Design review of an antibody Fv against phage PZA single-stranded DNA-binding protein

Target, the single-stranded DNA-binding protein of Bacillus phage PZA: MENTNIVKATFDTETLEGQIKIFNAQTGGGQSFKNLPDGTIIEATAIAQYKQVSDTYGDAKEETVTTIFAADGSLYSAISKTVAEAASDLIDLVTRHKLETFKVKVVQGTSSKGNVFFSLQLSL

Starting Fv, with heavy and light chains each numbered sequentially: VH: QVQLVQSGAEVKKPGASVKVSCKASGYTFTNTLINWMRQAPGQGLEWMGWIPPSLGLTTYADKFQGRVTFTLDTSISTAYMELSRLRSDDTAVYYCARSHVDRGLRPLDYWGQGTLVTVSS VL: DVVMTQSPLSLPVTLGQPASISCRSSQSLEQFNDYNYLHWYLQKPGQSPQLLIYLASKRASGVPDRFSGSGSGTDFTLKISRVEAEDVGVYYCMQSLNGLYTFGQGTKLEIK

Co-folded model of the target and the binder:
């Protein structure tokens, strides 16, 4: 199965192991980390971003999915732009420093307009 | 037009094997999963598993693990389901149906016409 | 495994009257994109199942607007606003979360 919709990942997506990770994310879905308390720490081994089309029978909508692969085998996913931007930066940092495991902190904030948003930080 | 056409009805004895084919047309075969279901007479639908067009990521429902094998021939856009060590309670209509991998929808949007497999002594 | 429970299992209906079928899952079917991965199928007598409703509430192509789906989380409903003779058959809900598919037991709709 070839997936041309991968945006970025902390792992080689062309190996069998990388393709398995993406396949599992696309078919198994992840828990929403939006329901996690502010400040929750996820012990992660990988992050990936990929595109999906969420409604193929009506108005097609392409979304960027961010999936965090936890050390315990759990998947956590989100589609927000704020999470995607934070994750892109984290993927670059993790990749540059070749981190095999790392802590991701779920951050909840409030915009100047009062809207709740979610983002991610690398935690030491 | 999307179409899934299955092989014809089969009569088998207990202990034998059966292989059902499902030929796809009207879409890009390699972008989807083929799912297999069965339906015993007067009973509900039962999912047997799926096979992606590549990789060894075939998934079997626990009930059928060890007795069922899914294969593909992508050159002719055809999926196969083989069920071994048949018993009389394997008598059912067997269906193939497609779903998409790269899409979050994952309904079974097109179904084959079904293949009756009868297992009797 | 996710268990899908339909009610009623048998639904006799007078032509032209509404019908309602319930489907309950043992776990939430809501994904991180807020869609509910619950689908409805109709199997008419002697035919293959056909997709009616996907993602809890969206009608498949060619499905009449008298069919509607609703619900979220663990509780879902299929409604037919006015039953017609061609609506006879067995209705199945199916969940597609986490790659394993599970069908409800089916609801047989009959004209009384």
């Amino acid at each position: 199965m070839e997936n041309t919709n991968i945006v970025k990942a902390t792992f080689d997506t062309e190996t069998l192991e990388g393709q398995i990770k993406i396949f599992n994310a696309q078919t198994g879905g992840g828990q929403s980390f939006k329901n996690l308390p502010d400040g929750t720490i996820i012990e992660a081994t990988a992050i990936a971003q990929y595109k999906q089309v969420s409604d193929t029978y009506g108005d097609a909508k392409e979304e960027t999915v961010t999936t965090i692969f936890a050390a315990d085998g759990s998947l956590y996913s989100a589609i927000s732009k704020t999470v995607a931007e934070a994750a892109s930066d984290l993927i670059d940092l993790v990749t540059r420093h070749k981190l095999e495991t790392f802590k991701v902190k779920v951050v909840q904030g409030t915009s100047s307009k009062g809207n709740v948003f979610f983002s991610l930080q690398l935690s030491l | 037009q999307v179409q899934l056409v299955q092989s014809g009805a089969e009569v088998k004895k207990p202990g034998a094997s059966v292989k059902v084919s499902c030929k796809a047309s009207g879409y890009t075969f390699t972008n989807t999963l083929i799912n297999w279901m069965r339906q015993a007479p007067g009973q509900g639908l039962e999912w047997m598993g799926w096979i992606p067009p590549s990789l060894g990521l075939t998934t079997y429902a626990d009930k059928f693990q060890g007795r069922v094998t899914f294969t593909l021939d992508t050159s002719i856009s055809t999926a196969y389901m083989e069920l071994s060590r048949l018993r009389s309670d394997d008598t059912a209509v067997y269906y193939c149906a497609r779903s998409h991998v790269d899409r979050g929808l994952r309904p079974l949007d097109y179904w084959g016409q079904g293949t009756l497999v009868t297992v009797s002594s | 495994d996710v268990v899908m429970t339909q009610s009623p299992l048998s639904l006799p209906v007078t032509l032209g009257q509404p019908a309602s079928i319930s489907c309950r899952s043992s776990q939430s079917l809501e994904q991180f994109n807020d869609y509910n991965y619950l689908h409805w199928y109709l199997q008419k007598p002697g035919q293959s199942p056909q997709l009616l409703i996907y993602l809890a509430s969206k009608r498949a192509s060619g499905v009449p607007d008298r069919f509607s789906g609703s619900g979220s989380g663990t509780d879902f409903t299929l409604k037919i606003s006015r039953v017609e003779a061609e609506d006879v058959g067995v209705y199945y809900c199916m969940q597609s979360l986490n790659g394993l598919y599970t069908f409800g037991q089916g609801t047989k709709l009959e004209i009384k």

All structures and binding outcomes here were predicted, and none was checked by experiment.

Trial 1. Light Tyr35→Arg (CDR-L1) and Asn98→Gln (CDR-L3) replaced residues resting on target Ser54 and Gly28, respectively. The pair was expected to reduce affinity, so the starting design remained the baseline. Arg35 formed a salt bridge with target Glu63 but approached target Lys61, and Gln98 only grazed the surface. The pose shifted and lost backbone hydrogen bonds, which, with the charge repulsion, may have outweighed the bridge.

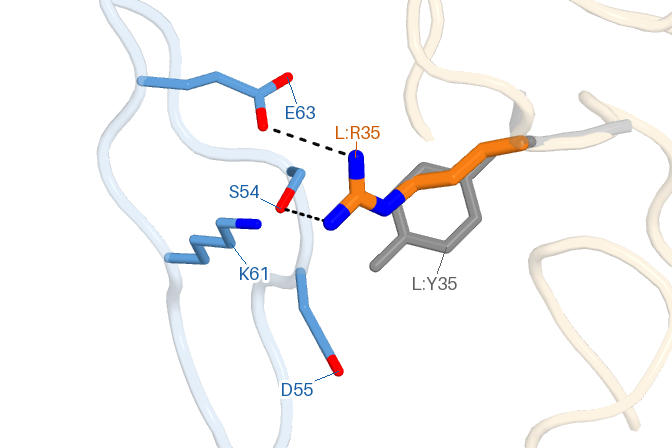
Light Tyr35→Arg, with the old side chain gray, the new one orange, and target Ser54, Lys61 and Glu63 blue. These views use one predicted model apiece and draw its polar contacts as dashes; a bond that most other predictions lack is treated as absent in the text.

Trial 2. Heavy Pro52→Ser altered a CDR-H2 residue lying against target Phe23. It was expected to enhance affinity slightly and was kept. Serine preserved that contact, and no new interaction explained the gain.

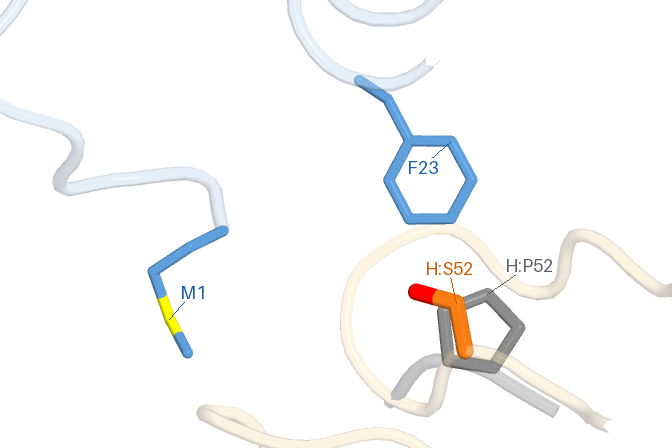
Heavy Pro52→Ser with target Met1 and Phe23.

Trial 3. Light Tyr35→Lys replaced the ring on target Ser54. Predicted affinity was essentially unchanged, and tyrosine stayed. Lysine traded the Ser54 contact for a salt bridge to target Glu63, perhaps an even exchange.

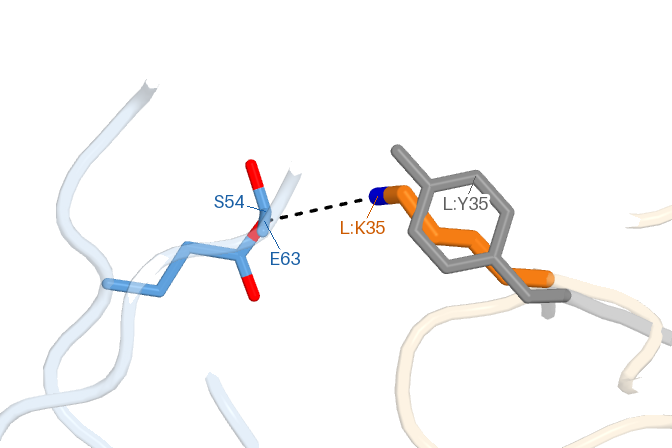
Light Tyr35→Lys with target Ser54 and Glu63.

Trial 4. Light Gln31→Asn shortened a CDR-L1 side chain that brushed target Gly29. No real effect on affinity was expected, and the baseline stood. Asparagine was similarly peripheral, which probably explained the tolerance.

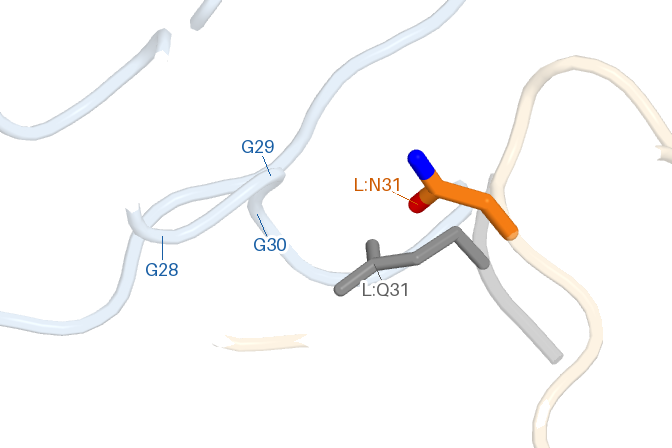
Light Gln31→Asn with target Gly28, Gly29 and Gly30.

Trial 5. Heavy Asp102→Tyr and Arg103→Phe replaced CDR-H3 residues touching target Gln52, while light Gly99→Val altered a CDR-L3 residue hydrogen-bonded backbone to backbone with target Thr27. Expected to reduce affinity slightly, the set was dropped. In a shifted pose, Tyr102 reached target Asn3 and Val53, but Phe103 and Val99 made contact without their predecessors' hydrogen bonds. The added bulk may not have repaid those losses.

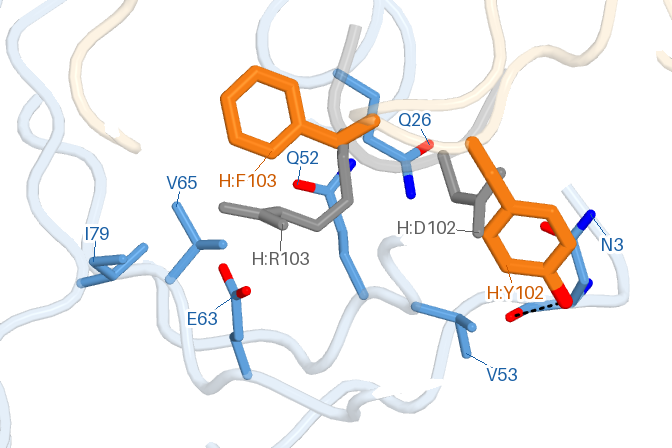
Heavy Arg103→Phe and Asp102→Tyr with target Asn3, Gln52 and Val53.

Trial 6. Heavy Ser54→His (CDR-H2) and His100→Ile (CDR-H3) accompanied light Phe32→Gln (CDR-L1). Ser54 had skimmed target Met1, and His100 target Thr56 and Tyr57, whereas Phe32 had nestled among target Gly29, Ser32, Val65, Ser77, Ala78 and Ile79. The combination was expected to reduce affinity greatly and was discarded. No reliable pose emerged, so new contacts could not be read. Removing the ring from that partly hydrophobic patch was a plausible but unisolated cause.

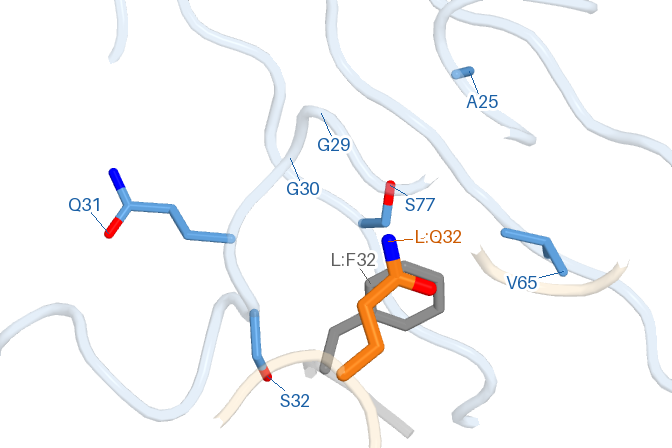
Light Phe32→Gln with target Gly29, Ser32, Val65 and Ser77.

Trial 7. Heavy Asp102→Asn joined light Asn33→Asp (CDR-L1) and Ala60→Phe (CDR-L2). Asp102 had touched target Gln52, Asn33 had grazed target Ile79, and Ala60 had lacked a steady partner. Together they were expected to enhance affinity slightly, and they entered the baseline. Asn102 hydrogen-bonded to the backbone of target Val53, Phe60 met target Tyr57, and Asp33 remained marginal. Either the amide's hydrogen bond or the aromatic packing could have helped.

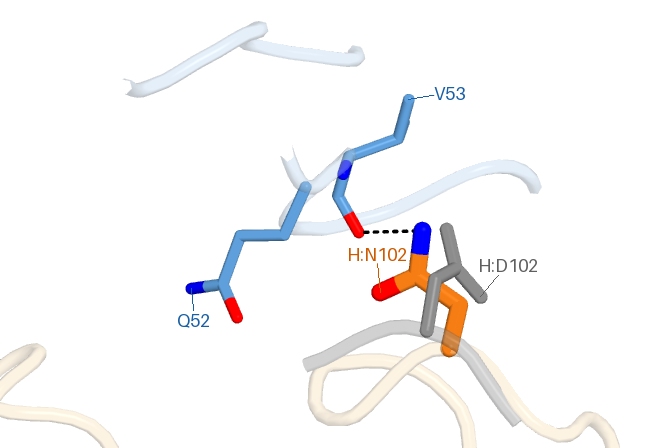
Heavy Asp102→Asn with target Gln52 and Val53.

Trial 8. Heavy Asn102→Gly and Arg103→Thr replaced residues contacting target Val53 and Gly29, respectively; light Glu30→Leu altered a CDR-L1 position with no stable contact. Expected affinity hardly moved, and none was kept. Gly102 lost the Val53 bond while the Thr103 backbone gained one to target Gln52, possibly compensating. Leu30 found no partner.

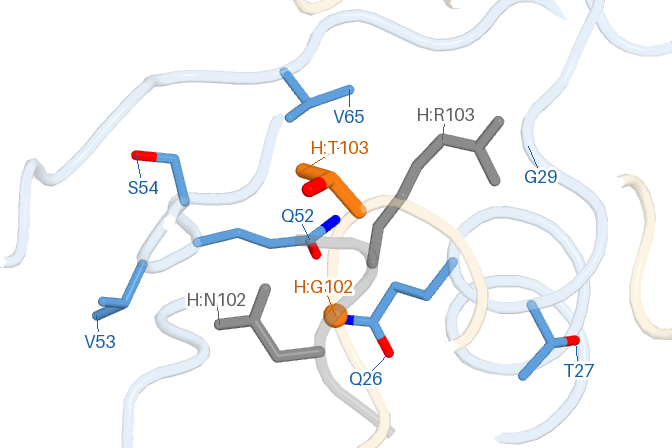
Heavy Arg103→Thr and Asn102→Gly with target Gly29, Gln52 and Val53.

Trial 9. Light Glu30→Val, at that unengaged position, was paired with light Tyr35→Lys, where the ring still lay on target Ser54. This was expected to enhance affinity, and both were carried forward. Lys35 now combined the Ser54 contact with a salt bridge to target Glu63, while Val30 made no steady contact. Since lysine alone had been neutral, the gain may have depended on Val30 or on the changes from trial 7.

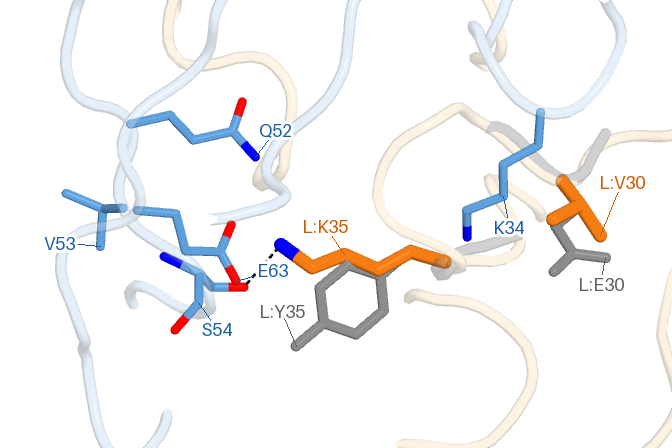
Light Tyr35→Lys and Glu30→Val with target Lys34, Ser54 and Glu63.

Trial 10. Light Gln31→Asn was tried on this baseline, where glutamine skimmed target Gly28 through Gly30. Affinity was expected to stay about level, so Gln31 remained. Asn31 only brushed Gly30, again suggesting a minor position. New hydrogen bonds from heavy Arg103 to the target backbone brought no evident benefit.

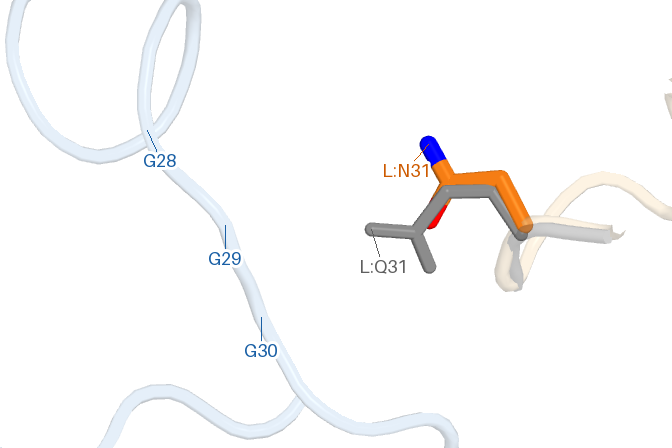
Light Gln31→Asn with target Gly28 through Gly30.

Trial 11. Two reversions, heavy Ser52→Pro and light Asp33→Asn, came with light Gln31→Asn beside the target glycines. Ser52 had touched target Phe23, and Asp33 had hydrogen-bonded to target Gln52 near the like-charged Glu63. A large reduction in affinity was expected, and the baseline held. Asn33 bonded to Glu63, but the pose shifted and heavy Leu33, Leu55 and Val101 all left target Phe23. Breaking that hydrophobic cluster probably cost more than relieving the repulsion gained.

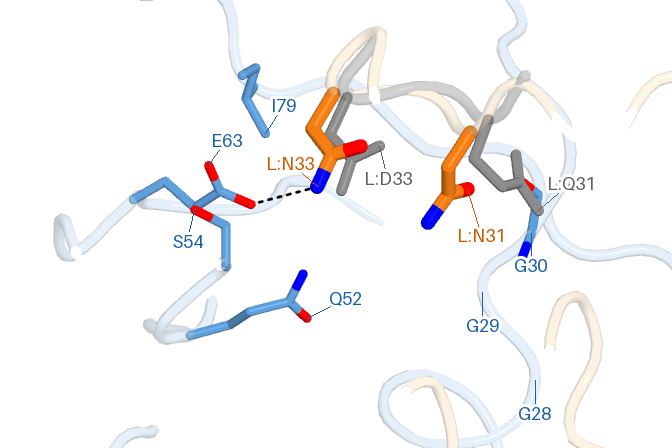
Light Asp33→Asn and Gln31→Asn with target Gly30, Gln52, Glu63 and Ile79.

Trial 12. Heavy His100→Phe and Arg106→Lys, both in CDR-H3, were combined with light Gln31→Asn. His100 and Gln31 had made only glancing contacts, while Arg106 had lain against target Thr27 and bonded to its backbone. The changes were expected to reduce affinity and were set aside. Phe100 and Asn31 stayed marginal, and Lys106 bonded to target Thr56 instead. Losing the Thr27 anchor seemed the likeliest cause.

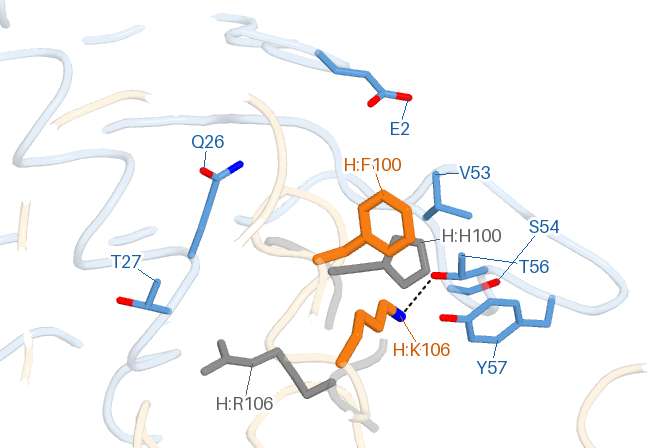
Heavy Arg106→Lys and His100→Phe with target Thr27, Thr56 and Tyr57.

Trial 13. Heavy His100→Phe and Arg103→Thr came with light Asn98→Gln. His100 had brushed target Thr56 and Tyr57, Arg103 had grazed target Gln26, and Asn98 had rested on target Gly28. Expected to enhance affinity, this design became the baseline. Phe100 settled against Thr56 and Tyr57, Thr103 packed against Gln26 and hydrogen-bonded to target Gln52, and Gln98 kept the Gly28 contact. A closer CDR-H3 fit probably helped, although each change had appeared earlier in a set that brought no gain.

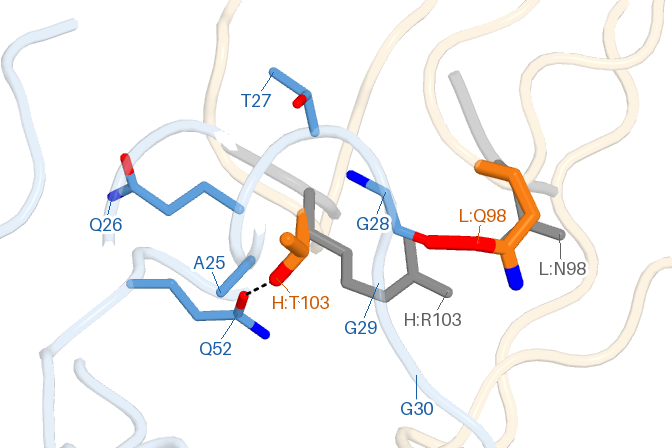
Heavy Arg103→Thr and light Asn98→Gln with target Gln26, Gly28 and Gln52.

Trial 14. Heavy Phe100→Ile and Leu105→His replaced CDR-H3 residues covering target Thr56 and Tyr57, and light Asp33→Ile replaced one on target Ile79. The set was expected to reduce affinity sharply and was rejected. Both heavy residues kept Tyr57 but lost Thr56, while Ile33 stayed on Ile79. Poorer hydrophobic coverage may have contributed, despite the removal of a negative charge near target Glu63.

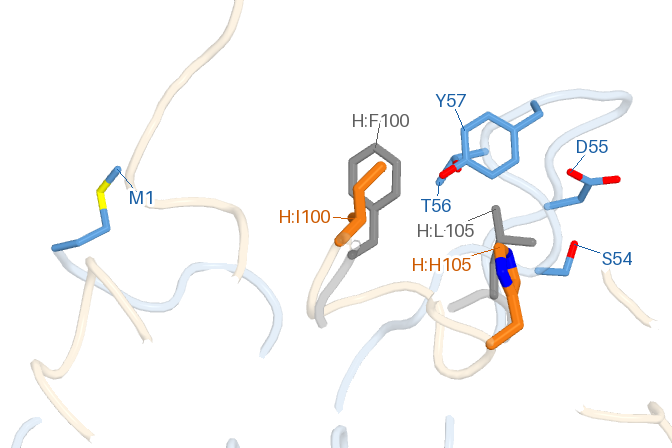
Heavy Leu105→His and Phe100→Ile with target Thr56 and Tyr57.

Trial 15. Heavy Pro107→Ile changed another CDR-H3 neighbor of target Tyr57. Predicted affinity was much the same, and proline was retained. Isoleucine made the same contact, suggesting that either nonpolar side chain could serve.

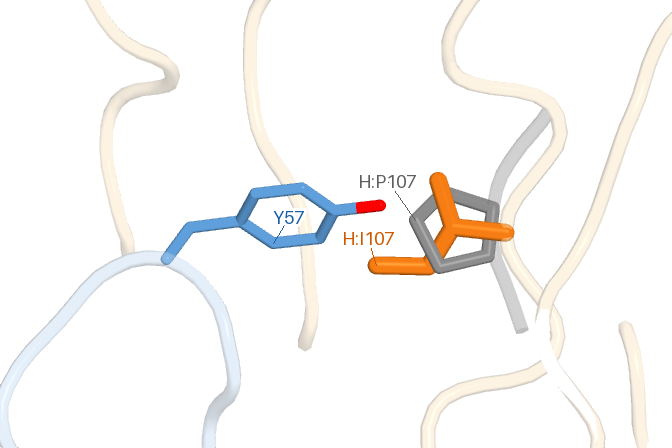
Heavy Pro107→Ile with target Tyr57.

Trial 16. Heavy Ser52→Tyr and Thr103→Ser accompanied light Asp34→Trp (CDR-L1). Ser52 had contacted target Phe23, Thr103 had engaged target Gln26 and Gln52, and Asp34 had formed a salt bridge with target Lys34. Reduced affinity was expected, leaving the baseline in place. Tyr52 added a hydrogen bond to target Asn3, but Ser103 lost the Gln26 packing and Trp34 merely leaned on Lys34. The missing methyl group or charge pair could have been responsible.

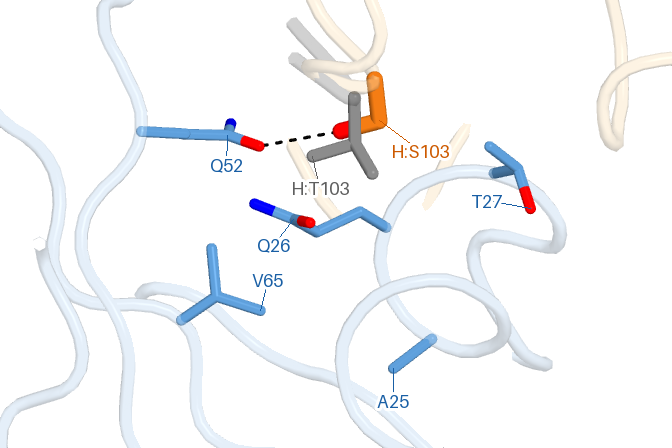
Heavy Thr103→Ser with target Gln26 and Gln52.

Trial 17. Light Lys35→Gln replaced a residue that packed against target Ser54, bonded to its backbone and paired with target Glu63. This single change was expected to reduce affinity, so lysine stayed. Glutamine retained only the backbone bond, implying that lysine's charge and packing mattered in this setting.

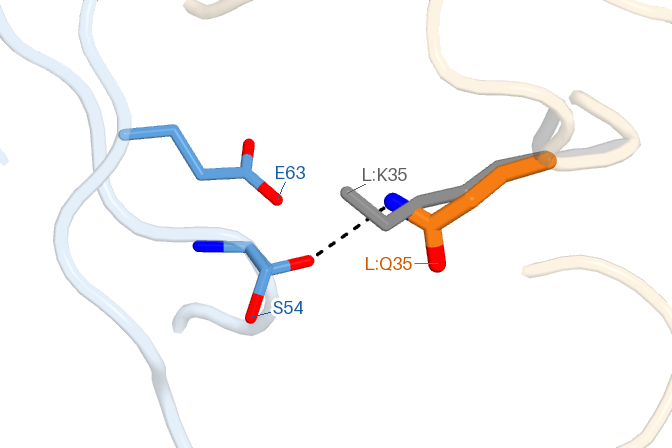
Light Lys35→Gln with target Ser54 and Glu63.

Trial 18. Heavy Phe100→Tyr altered the ring on target Thr56 and Tyr57, and light Phe32→Leu the ring in the patch around target Val65 and Ile79. The pair was expected to reduce affinity greatly and was dropped. Tyr100 kept only Tyr57, and Leu32 touched only target Ser77. Leucine seemed unable to fill the patch, though its effect was not separated from the tyrosine's.

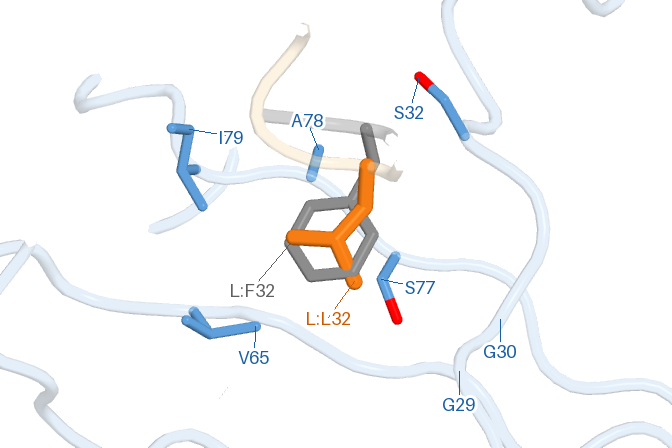
Light Phe32→Leu with target Val65, Ser77, Ala78 and Ile79.

Trial 19. Heavy Asn102→Asp, light Phe60→Ala and light Gln98→Asn restored starting residues at positions contacting target Val53, Tyr57 and Gly28, respectively. The reversions were expected to reduce affinity and were not adopted. Asp102 exchanged the Val53 bond for one to target Gln26, Ala60 lost Tyr57, and Asn98 only grazed the surface. The lost contacts therefore appeared useful as a group.

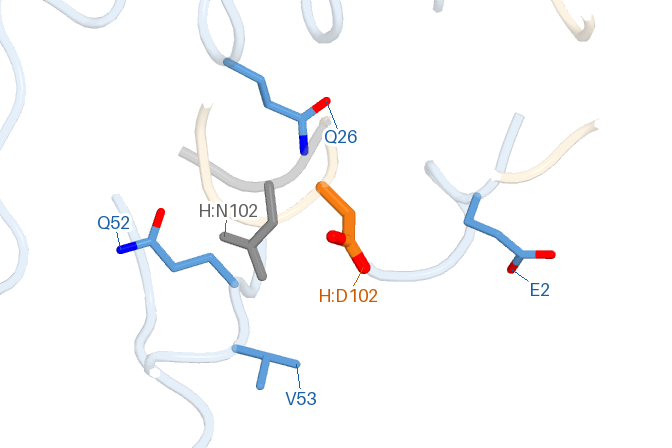
Heavy Asn102→Asp with target Gln26, Gln52 and Val53.

The best design overall was the baseline from trial 13: VH: QVQLVQSGAEVKKPGASVKVSCKASGYTFTNTLINWMRQAPGQGLEWMGWISPSLGLTTYADKFQGRVTFTLDTSISTAYMELSRLRSDDTAVYYCARSFVNTGLRPLDYWGQGTLVTVSS VL: DVVMTQSPLSLPVTLGQPASISCRSSQSLVQFDDKNYLHWYLQKPGQSPQLLIYLASKRFSGVPDRFSGSGSGTDFTLKISRVEAEDVGVYYCMQSLQGLYTFGQGTKLEIK

It carried heavy Pro52→Ser, His100→Phe, Asp102→Asn and Arg103→Thr, with light Glu30→Val, Asn33→Asp, Tyr35→Lys, Ala60→Phe and Asn98→Gln. Together these were expected to enhance affinity greatly over the start, and the interface was modelled with confidence.

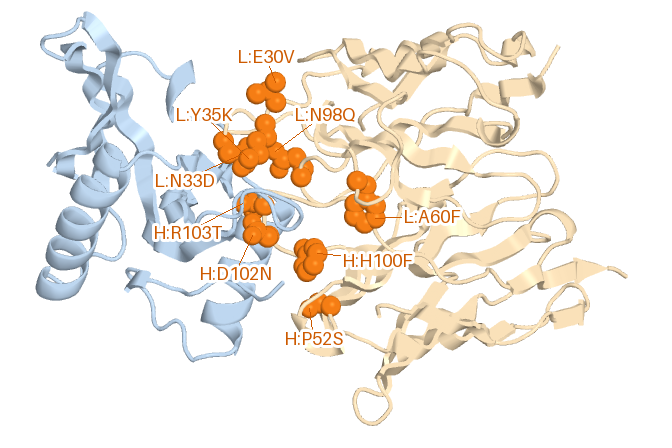
The final complex, with the target pale blue, the binder pale orange and side chains that differ from the start as orange spheres.

The predictions favored nonpolar coverage of three target patches. Target Phe23 was surrounded by heavy Leu33, Trp50, Leu55, Leu57 and Val101, with a small serine at heavy 52. Target Tyr57 took heavy Phe100, Leu105 and Pro107 (or isoleucine) and light Tyr54 and Phe60, plus a hydrogen bond with heavy Asp109. The patch around target Val65 and Ile79 appeared to need the aromatic ring of light Phe32.

Around these patches, the predictions favored specific polar partners: heavy Asn102 and Arg106 for the backbones of target Val53 and Thr27, and heavy Thr103 for target Gln52. Light Gly99 also bonded to the Thr27 backbone, and light Asp34, Lys35 and Lys58 supplied opposite charges for target Lys34, Glu63 and Asp55.

The clearest single change to avoid was replacing light Lys35 with neutral glutamine. Evidence from combined changes also argued against replacing light Phe32, light Asp34, heavy Leu105 or heavy Arg106, placing isoleucine or tyrosine at heavy 100, or loosening the cluster on target Phe23. Every trial with a modelled shift in pose lowered predicted affinity, even when it added hydrogen bonds.